# Variants of a nanobody against a plasmid stabilization protein

The surface covered by this nanobody is a largely helical face of a plasmid stabilization protein from Cytophagales. It mixes acidic side chains, lysines and hydrophobic residues, with a small contribution from the strands.

Target sequence: MQVYITPRAERNFDSIVDDIKQKWGQKTAKEFIQKVDEIFKLLKNYPLMGQVENNDIRGFQLSRQTRILYRIRDNKIIVLSFFDVRQDPKKKLG

Starting nanobody (VHH, 122 residues): EVQLVESGGGLVQPGGSLTLSCAASGFTFSKYQMAWYRQAPGKKRELVAGIIKAMVTDYMDSVKGRFTISRDNAKNSVYLQMNSLRAEDTAVYYCARAYGMLIYRESDYDSWGQGTLVTVSS

Predicted complex (target, then binder):
Amino acid sequence: MQVYITPRAERNFDSIVDDIKQKWGQKTAKEFIQKVDEIFKLLKNYPLMGQVENNDIRGFQLSRQTRILYRIRDNKIIVLSFFDVRQDPKKKLG
Amino acid sequence: EVQLVESGGGLVQPGGSLTLSCAASGFTFSKYQMAWYRQAPGKKRELVAGIIKAMVTDYMDSVKGRFTISRDNAKNSVYLQMNSLRAEDTAVYYCARAYGMLIYRESDYDSWGQGTLVTVSS
Repeated sequence: MQVYITPRAERNFDSIVDDIKQKWGQKTAKEFIQKVDEIFKLLKNYPLMGQVENNDIRGFQLSRQTRILYRIRDNKIIVLSFFDVRQDPKKKLG
Repeated sequence: EVQLVESGGGLVQPGGSLTLSCAASGFTFSKYQMAWYRQAPGKKRELVAGIIKAMVTDYMDSVKGRFTISRDNAKNSVYLQMNSLRAEDTAVYYCARAYGMLIYRESDYDSWGQGTLVTVSS
């Protein structure tokens, strides 16, 4: 099953990588990218491994800080977003 | 139309160095992940090095410390500096553009150059 990435998810990923690289350096950013690749490989083999969240949306906790939201549709895994608790300013005020 | 044109290949002695270049056109270069792949005769094509638009890089284990991938977004170019070359580095080297945000799977790439031959021989 192939993994597809929405424009929103791509922007989320880029923002998280930039933030990690700025705050924690190149090595930590590479480790994050490698982790995402490992999870995508797992999703291709085990598309149902994420917890059902809402309306066919599944969530998978990539790390303590980062969660992936995805949907399975037409025999494709569609990654909808990456959410990182360190980057969400709205989380502070609700 | 997307075009990737490799150059800089050639014959080099073991321990020597080469710099490969890839000129890109037909797309917004700075928005894409890029990689170098190589294929030796009778072998599968394998990832050598990748670079994402945030300038994070990764390498196959056998070239770490010897090869350096870089990019120049102003020149729409990606480079592979190859040092301490060995006979097993002999291959056709391909520049590739990623379809998505990752650099590790051959299936993540939708555009390929014609290749440039690197021969490492005494």

All structures and effects on binding here are computed estimates, untested by experiment. Each variant is made from and compared with the parent sequence, meaning the best design so far. Substitutions are always in the binder, and numbering runs sequentially along each chain rather than by an antibody scheme.

## 1. I52L and A54Y

Is predicted binding lower or higher after I52L and A54Y in CDR2?

Prediction: Lower. In the parent sequence, Ile52 rests against target Ile33, and Ala54 forms a backbone hydrogen bond with target Lys21. The variant cannot be placed reliably on the target, and neither substitution can be blamed individually.

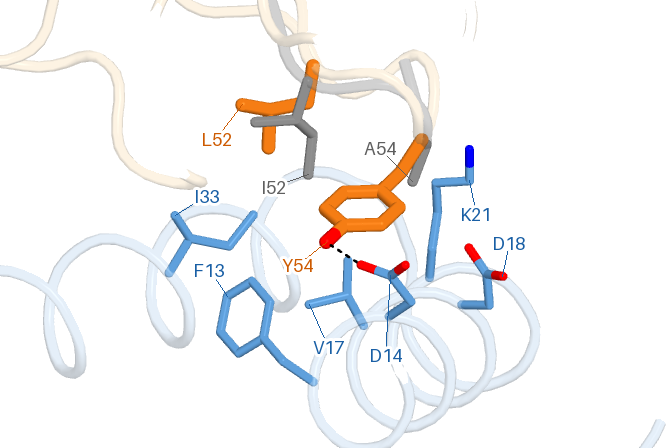
I52L and A54Y near target Phe13, Asp14, Val17, Asp18, Lys21 and Ile33, with old side chains gray, new ones orange and target residues blue. Dashes in these pictures mark polar contacts in a single prediction; the description keeps to bonds found in a majority of the models.

## 2. Q33S and V56A

Do Q33S and V56A give better modelled affinity than the parent sequence?

Prediction: No, poorer affinity. Binder Gln33 in CDR1 has no consistent target contact, whereas Val56 in CDR2 lies against target Ala29, Lys30 and Ile33. Alanine may be too small to cover that patch, but the variant's pose is uncertain and neither substitution is tried alone.

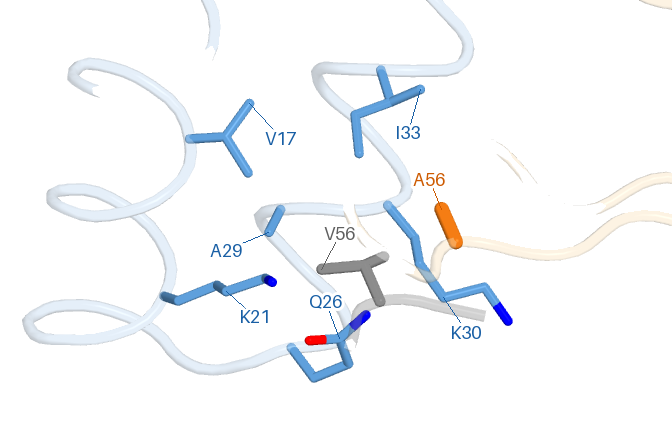
V56A among target Val17, Lys21, Gln26, Ala29, Lys30 and Ile33.

## 3. Y104L

True or false: Y104L in CDR3 is expected to favor binding.

Prediction: False; it would disfavor binding. Binder Tyr104 spreads across target Ile33, Gln34 and Asp37. Leucine probably cannot match the ring's broad surface, although no dependable pose emerges to confirm this.

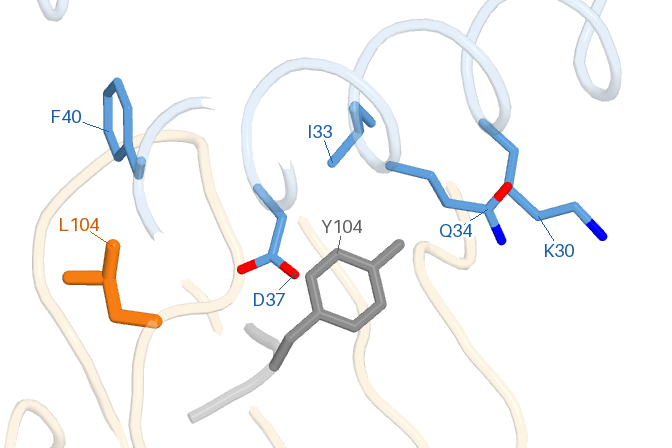
Y104L overlaid on the parent's pose, near target Lys30, Ile33, Gln34, Asp37 and Phe40.

## 4. I52Y and D58E

Does computed binding fall or rise with I52Y and D58E in CDR2?

Prediction: Neither; it is essentially the same, so the parent sequence stays. Binder Tyr52 keeps the contact with target Ile33 and also reaches Phe13. Binder Glu58 still meets target Lys30 but lacks aspartate's hydrogen bond to Gln34. Other contacts shift too, with binder Met55 losing its backbone hydrogen bond to target Gln26. Gains and losses may cancel.

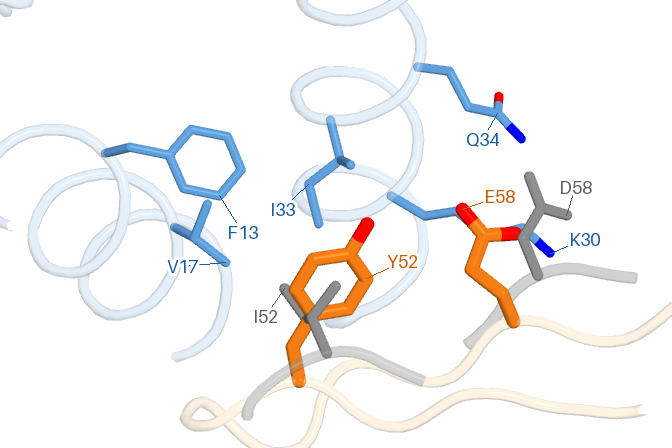
I52Y and D58E with target Phe13, Val17, Lys30, Ile33 and Gln34.

## 5. T57H

Does T57H in CDR2 improve predicted affinity?

Prediction: No, affinity is poorer. Binder Thr57 only grazes target Gln26 and Lys30, and the histidine variant has no trustworthy pose. The contacts leave this result unexplained.

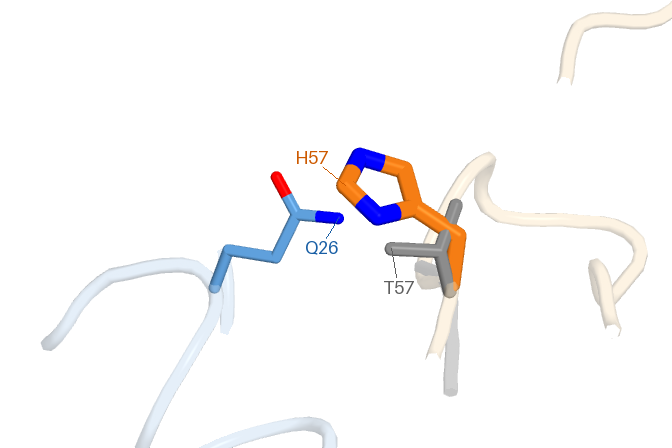
T57H beside target Gln26.

## 6. S107E

True or false: S107E in CDR3 would favor binding in the model.

Prediction: True, and S107E is carried forward. Neither serine nor glutamate holds a steady target contact here, and binder Arg105 loses its salt bridge to target Asp37, so direct contacts do not explain the gain. Attraction between the new negative charge and target Lys44 is one possibility.

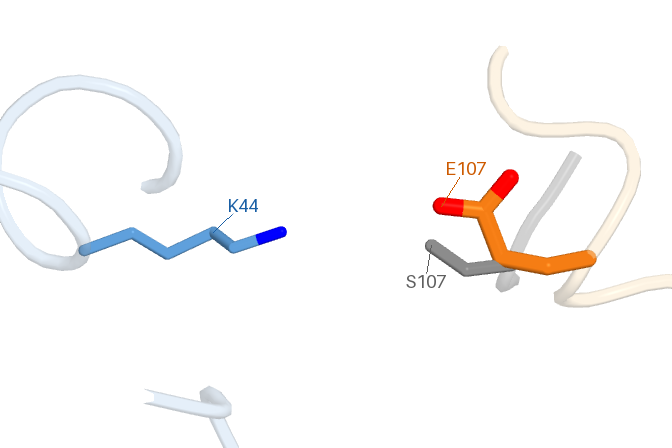
S107E beside target Lys44.

## 7. M101I

Is predicted binding lower or higher after M101I in CDR3?

Prediction: Higher, and M101I joins the parent sequence. Binder Met101 occupies a hydrophobic patch formed by target Ile5, Phe13, Phe40 and Phe82. Isoleucine retains these contacts and adds target Glu10, while binder Arg105 regains its salt bridge to target Asp37. The branched, less flexible side chain may settle into the patch more readily.

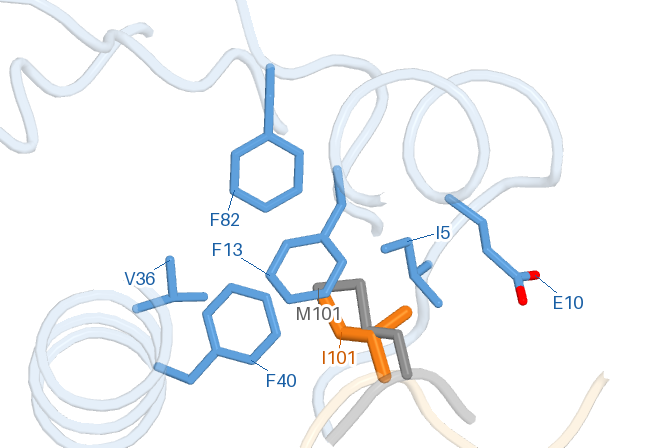
M101I among target Ile5, Glu10, Phe13, Val36, Phe40 and Phe82.

## 8. D58E

Does D58E alone give better computed affinity than the parent sequence?

Prediction: No, poorer affinity. Binder Asp58 lies against target Lys30, forms a salt bridge with it and hydrogen-bonds to Gln34. Glutamate only brushes both, suggesting that length matters even when charge is preserved. Tyr52 may have offset this cost in variant 4, though that binder had a different parent.

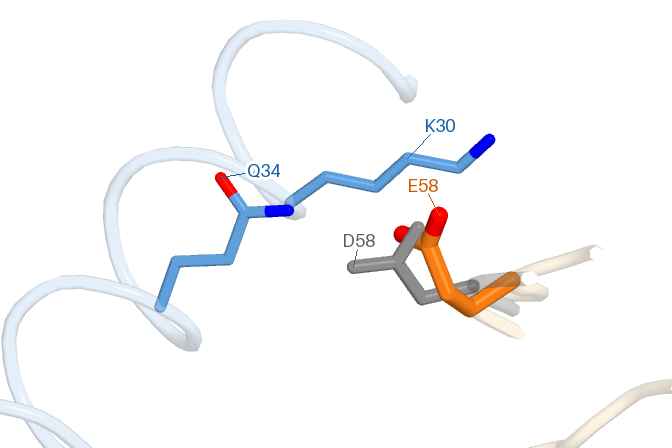
D58E beside target Lys30 and Gln34.

## 9. T57I and L102D

True or false: T57I with L102D is expected to favor binding.

Prediction: False; the pair would strongly disfavor it. Binder Thr57 sits at the interface's margin, while Leu102 in CDR3 nestles against target Val36, Asp37 and Phe40. Aspartate would plausibly suffer beside hydrophobic groups and another acid. However, the variant lacks a reliable pose, and T57I may contribute.

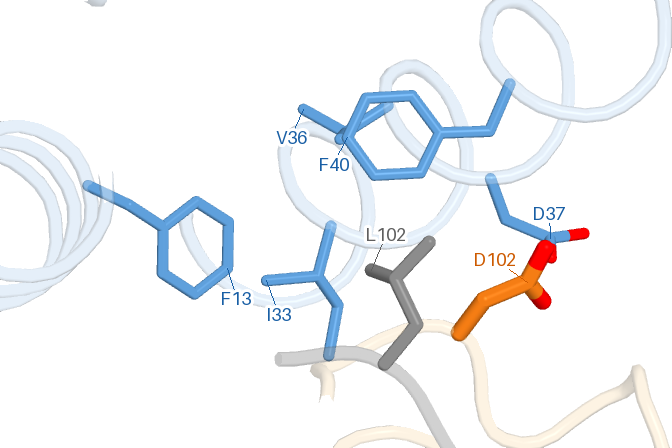
L102D overlaid on the parent's pose, near target Phe13, Ile33, Val36, Asp37 and Phe40.

## 10. D58I

Is modelled binding lower or higher after D58I?

Prediction: Lower. Isoleucine cannot reproduce aspartate's salt bridge to target Lys30 or hydrogen bond to Gln34, and it finds no lasting contact of its own. Together with D58E, this suggests a preference for a short acidic side chain.

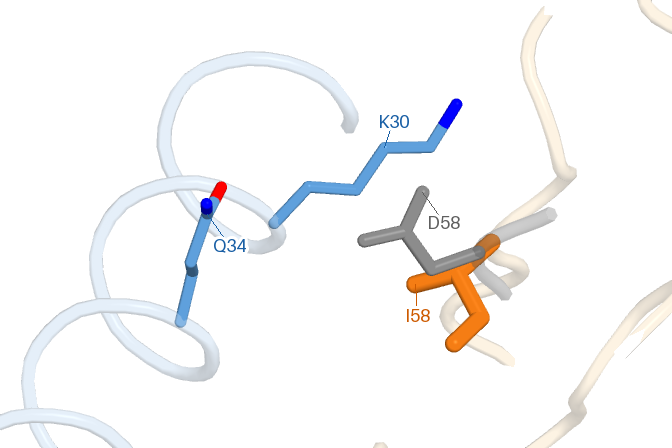
D58I beside target Lys30 and Gln34.

## 11. A54Q and Y99S

Do A54Q and Y99S improve predicted affinity?

Prediction: Yes, affinity is better, and both are carried forward. Binder Gln54 keeps the backbone hydrogen bond to target Lys21, adds a hydrogen bond to Asp14 and leans on Val17. In CDR3, Tyr99's hydrogen bond to target Gln2 disappears, and serine makes no steady contact. Glutamine's reach is a plausible explanation, but the two effects are not separated.

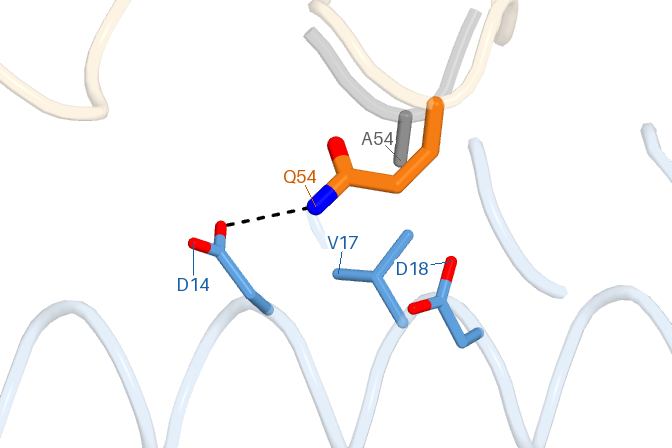
A54Q near target Asp14, Val17 and Asp18.

## 12. I101E

True or false: relative to the parent sequence, I101E would favor computed binding.

Prediction: False; it would greatly disfavor binding. Glutamate still touches target Ile5, Glu10 and Phe13 but loses Phe40 and Phe82. It also brings negative charge close to target Glu10 and Asp14, so repulsion probably compounds the lost hydrophobic packing.

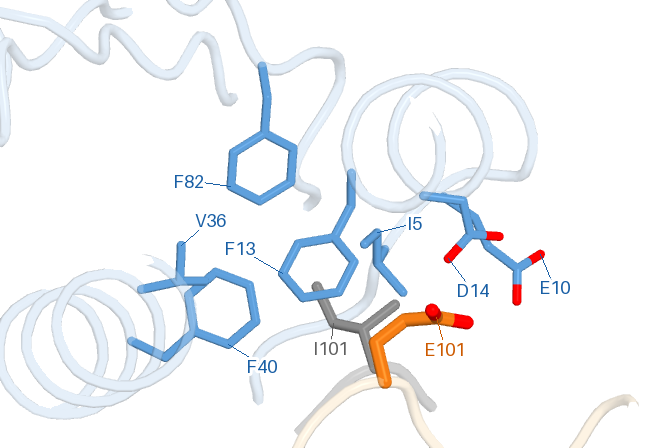
I101E among target Ile5, Glu10, Phe13, Asp14, Val36, Phe40 and Phe82.

## 13. I101Y

Is expected binding lower or higher after I101Y?

Prediction: Far lower. No convincing pose emerges for this variant. Tyrosine may be too bulky for the hydrophobic patch that isoleucine occupies, and its hydroxyl may be costly to bury.

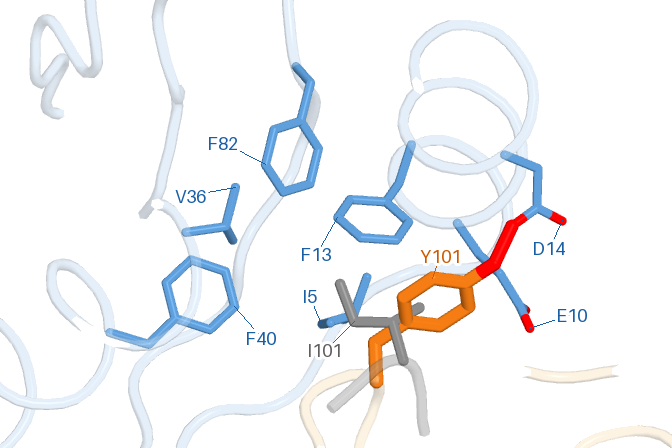
I101Y among target Ile5, Glu10, Phe13, Asp14, Val36, Phe40 and Phe82.

## 14. Q54R

Does Q54R give better modelled affinity than the parent sequence?

Prediction: No, about equal affinity, so the binder keeps Gln54. Arginine trades the hydrogen bond to target Asp14 for packing against it and a salt bridge with Asp18. Contacts with target Val17 and Lys21 persist. This site appears to accept either long polar side chain.

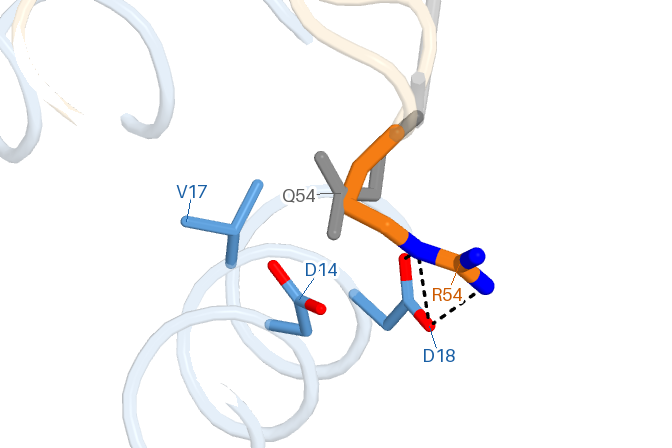
Q54R near target Asp14, Val17 and Asp18.

## 15. I101F

True or false: I101F is predicted to favor binding.

Prediction: False; it would disfavor binding. Phenylalanine retains target Ile5, Phe13, Phe40 and Phe82, gaining Val36 but losing Glu10. The setback is smaller than with glutamate or tyrosine, consistent with a patch that prefers nonpolar groups and suits isoleucine's shape better than a ring.

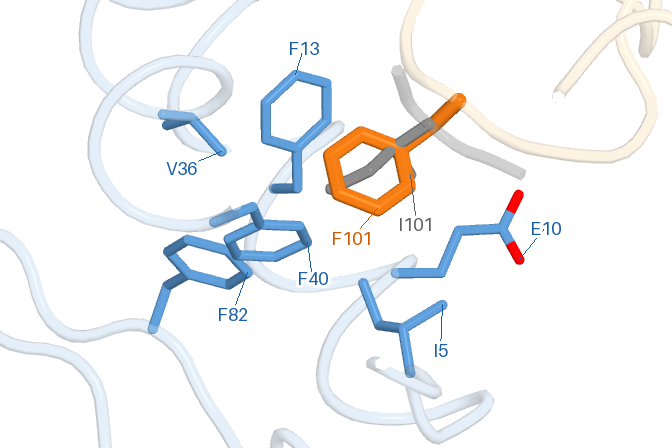
I101F among target Ile5, Glu10, Phe13, Val36, Phe40 and Phe82.

## 16. K53N

Is computed binding lower or higher after K53N in CDR2?

Prediction: Much lower. Binder Lys53 forms salt bridges with target Glu10 and Asp14. Short, neutral asparagine cannot replace them, which likely explains the drop, although the variant's placement is unresolved.

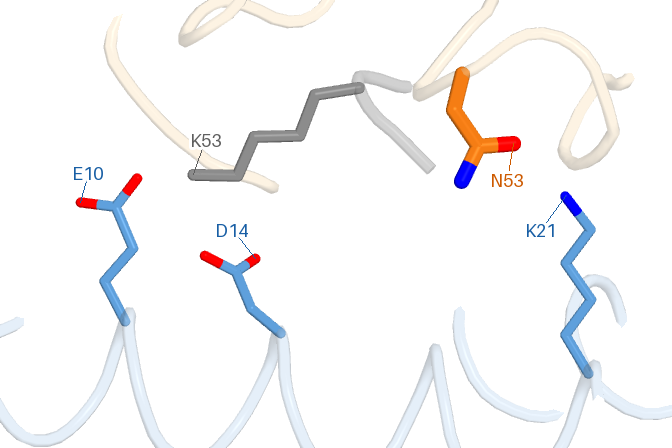
K53N overlaid on the parent's pose, near target Glu10, Asp14 and Lys21.

## What this target wants from a binder

The best design overall is: EVQLVESGGGLVQPGGSLTLSCAASGFTFSKYQMAWYRQAPGKKRELVAGIIKQMVTDYMDSVKGRFTISRDNAKNSVYLQMNSLRAEDTAVYYCARASGILIYREEDYDSWGQGTLVTVSS

It carries A54Q, Y99S, M101I and S107E and is predicted to bind far better than the start, with a moderately confident interface. In this model, binder Glu107 forms a salt bridge with target Lys44, lending some support to the attraction proposed for variant 6.

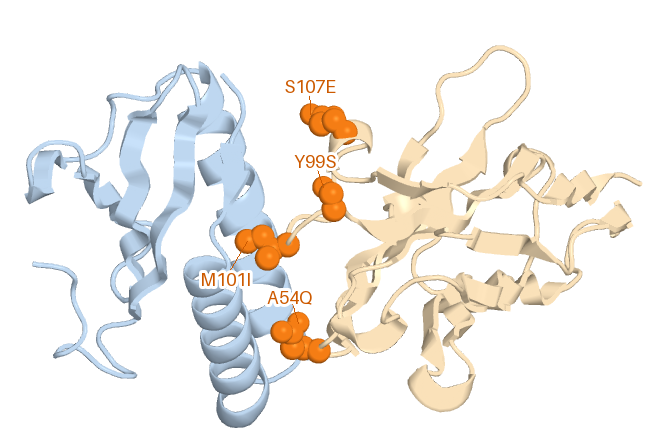
The final complex, with the target pale blue, the binder pale orange and side chains that differ from the start as orange spheres.

In the binder's CDR3, the predictions favor a branched hydrophobic residue at 101, with isoleucine the best of those tried against target Ile5, Phe13, Phe40 and Phe82. Binder Leu102 and aromatic Tyr104 extend the packing along the target helix, and glutamate is preferred to serine at 107.

In CDR2, they favor a positive charge at 53 facing target Glu10 and Asp14, and a short acid at 58 facing target Lys30 and Gln34. Binder position 54 accommodates glutamine or arginine, while hydrophobic Ile52 and Val56 cover target Ile33.

The predictions argue against acidic or aromatic residues at binder position 101, asparagine at 53, histidine at 57, glutamate or isoleucine at 58, and leucine at 104. Shrinking Val56 or placing an acid at 102 also looks unfavorable, though that evidence comes only from paired substitutions.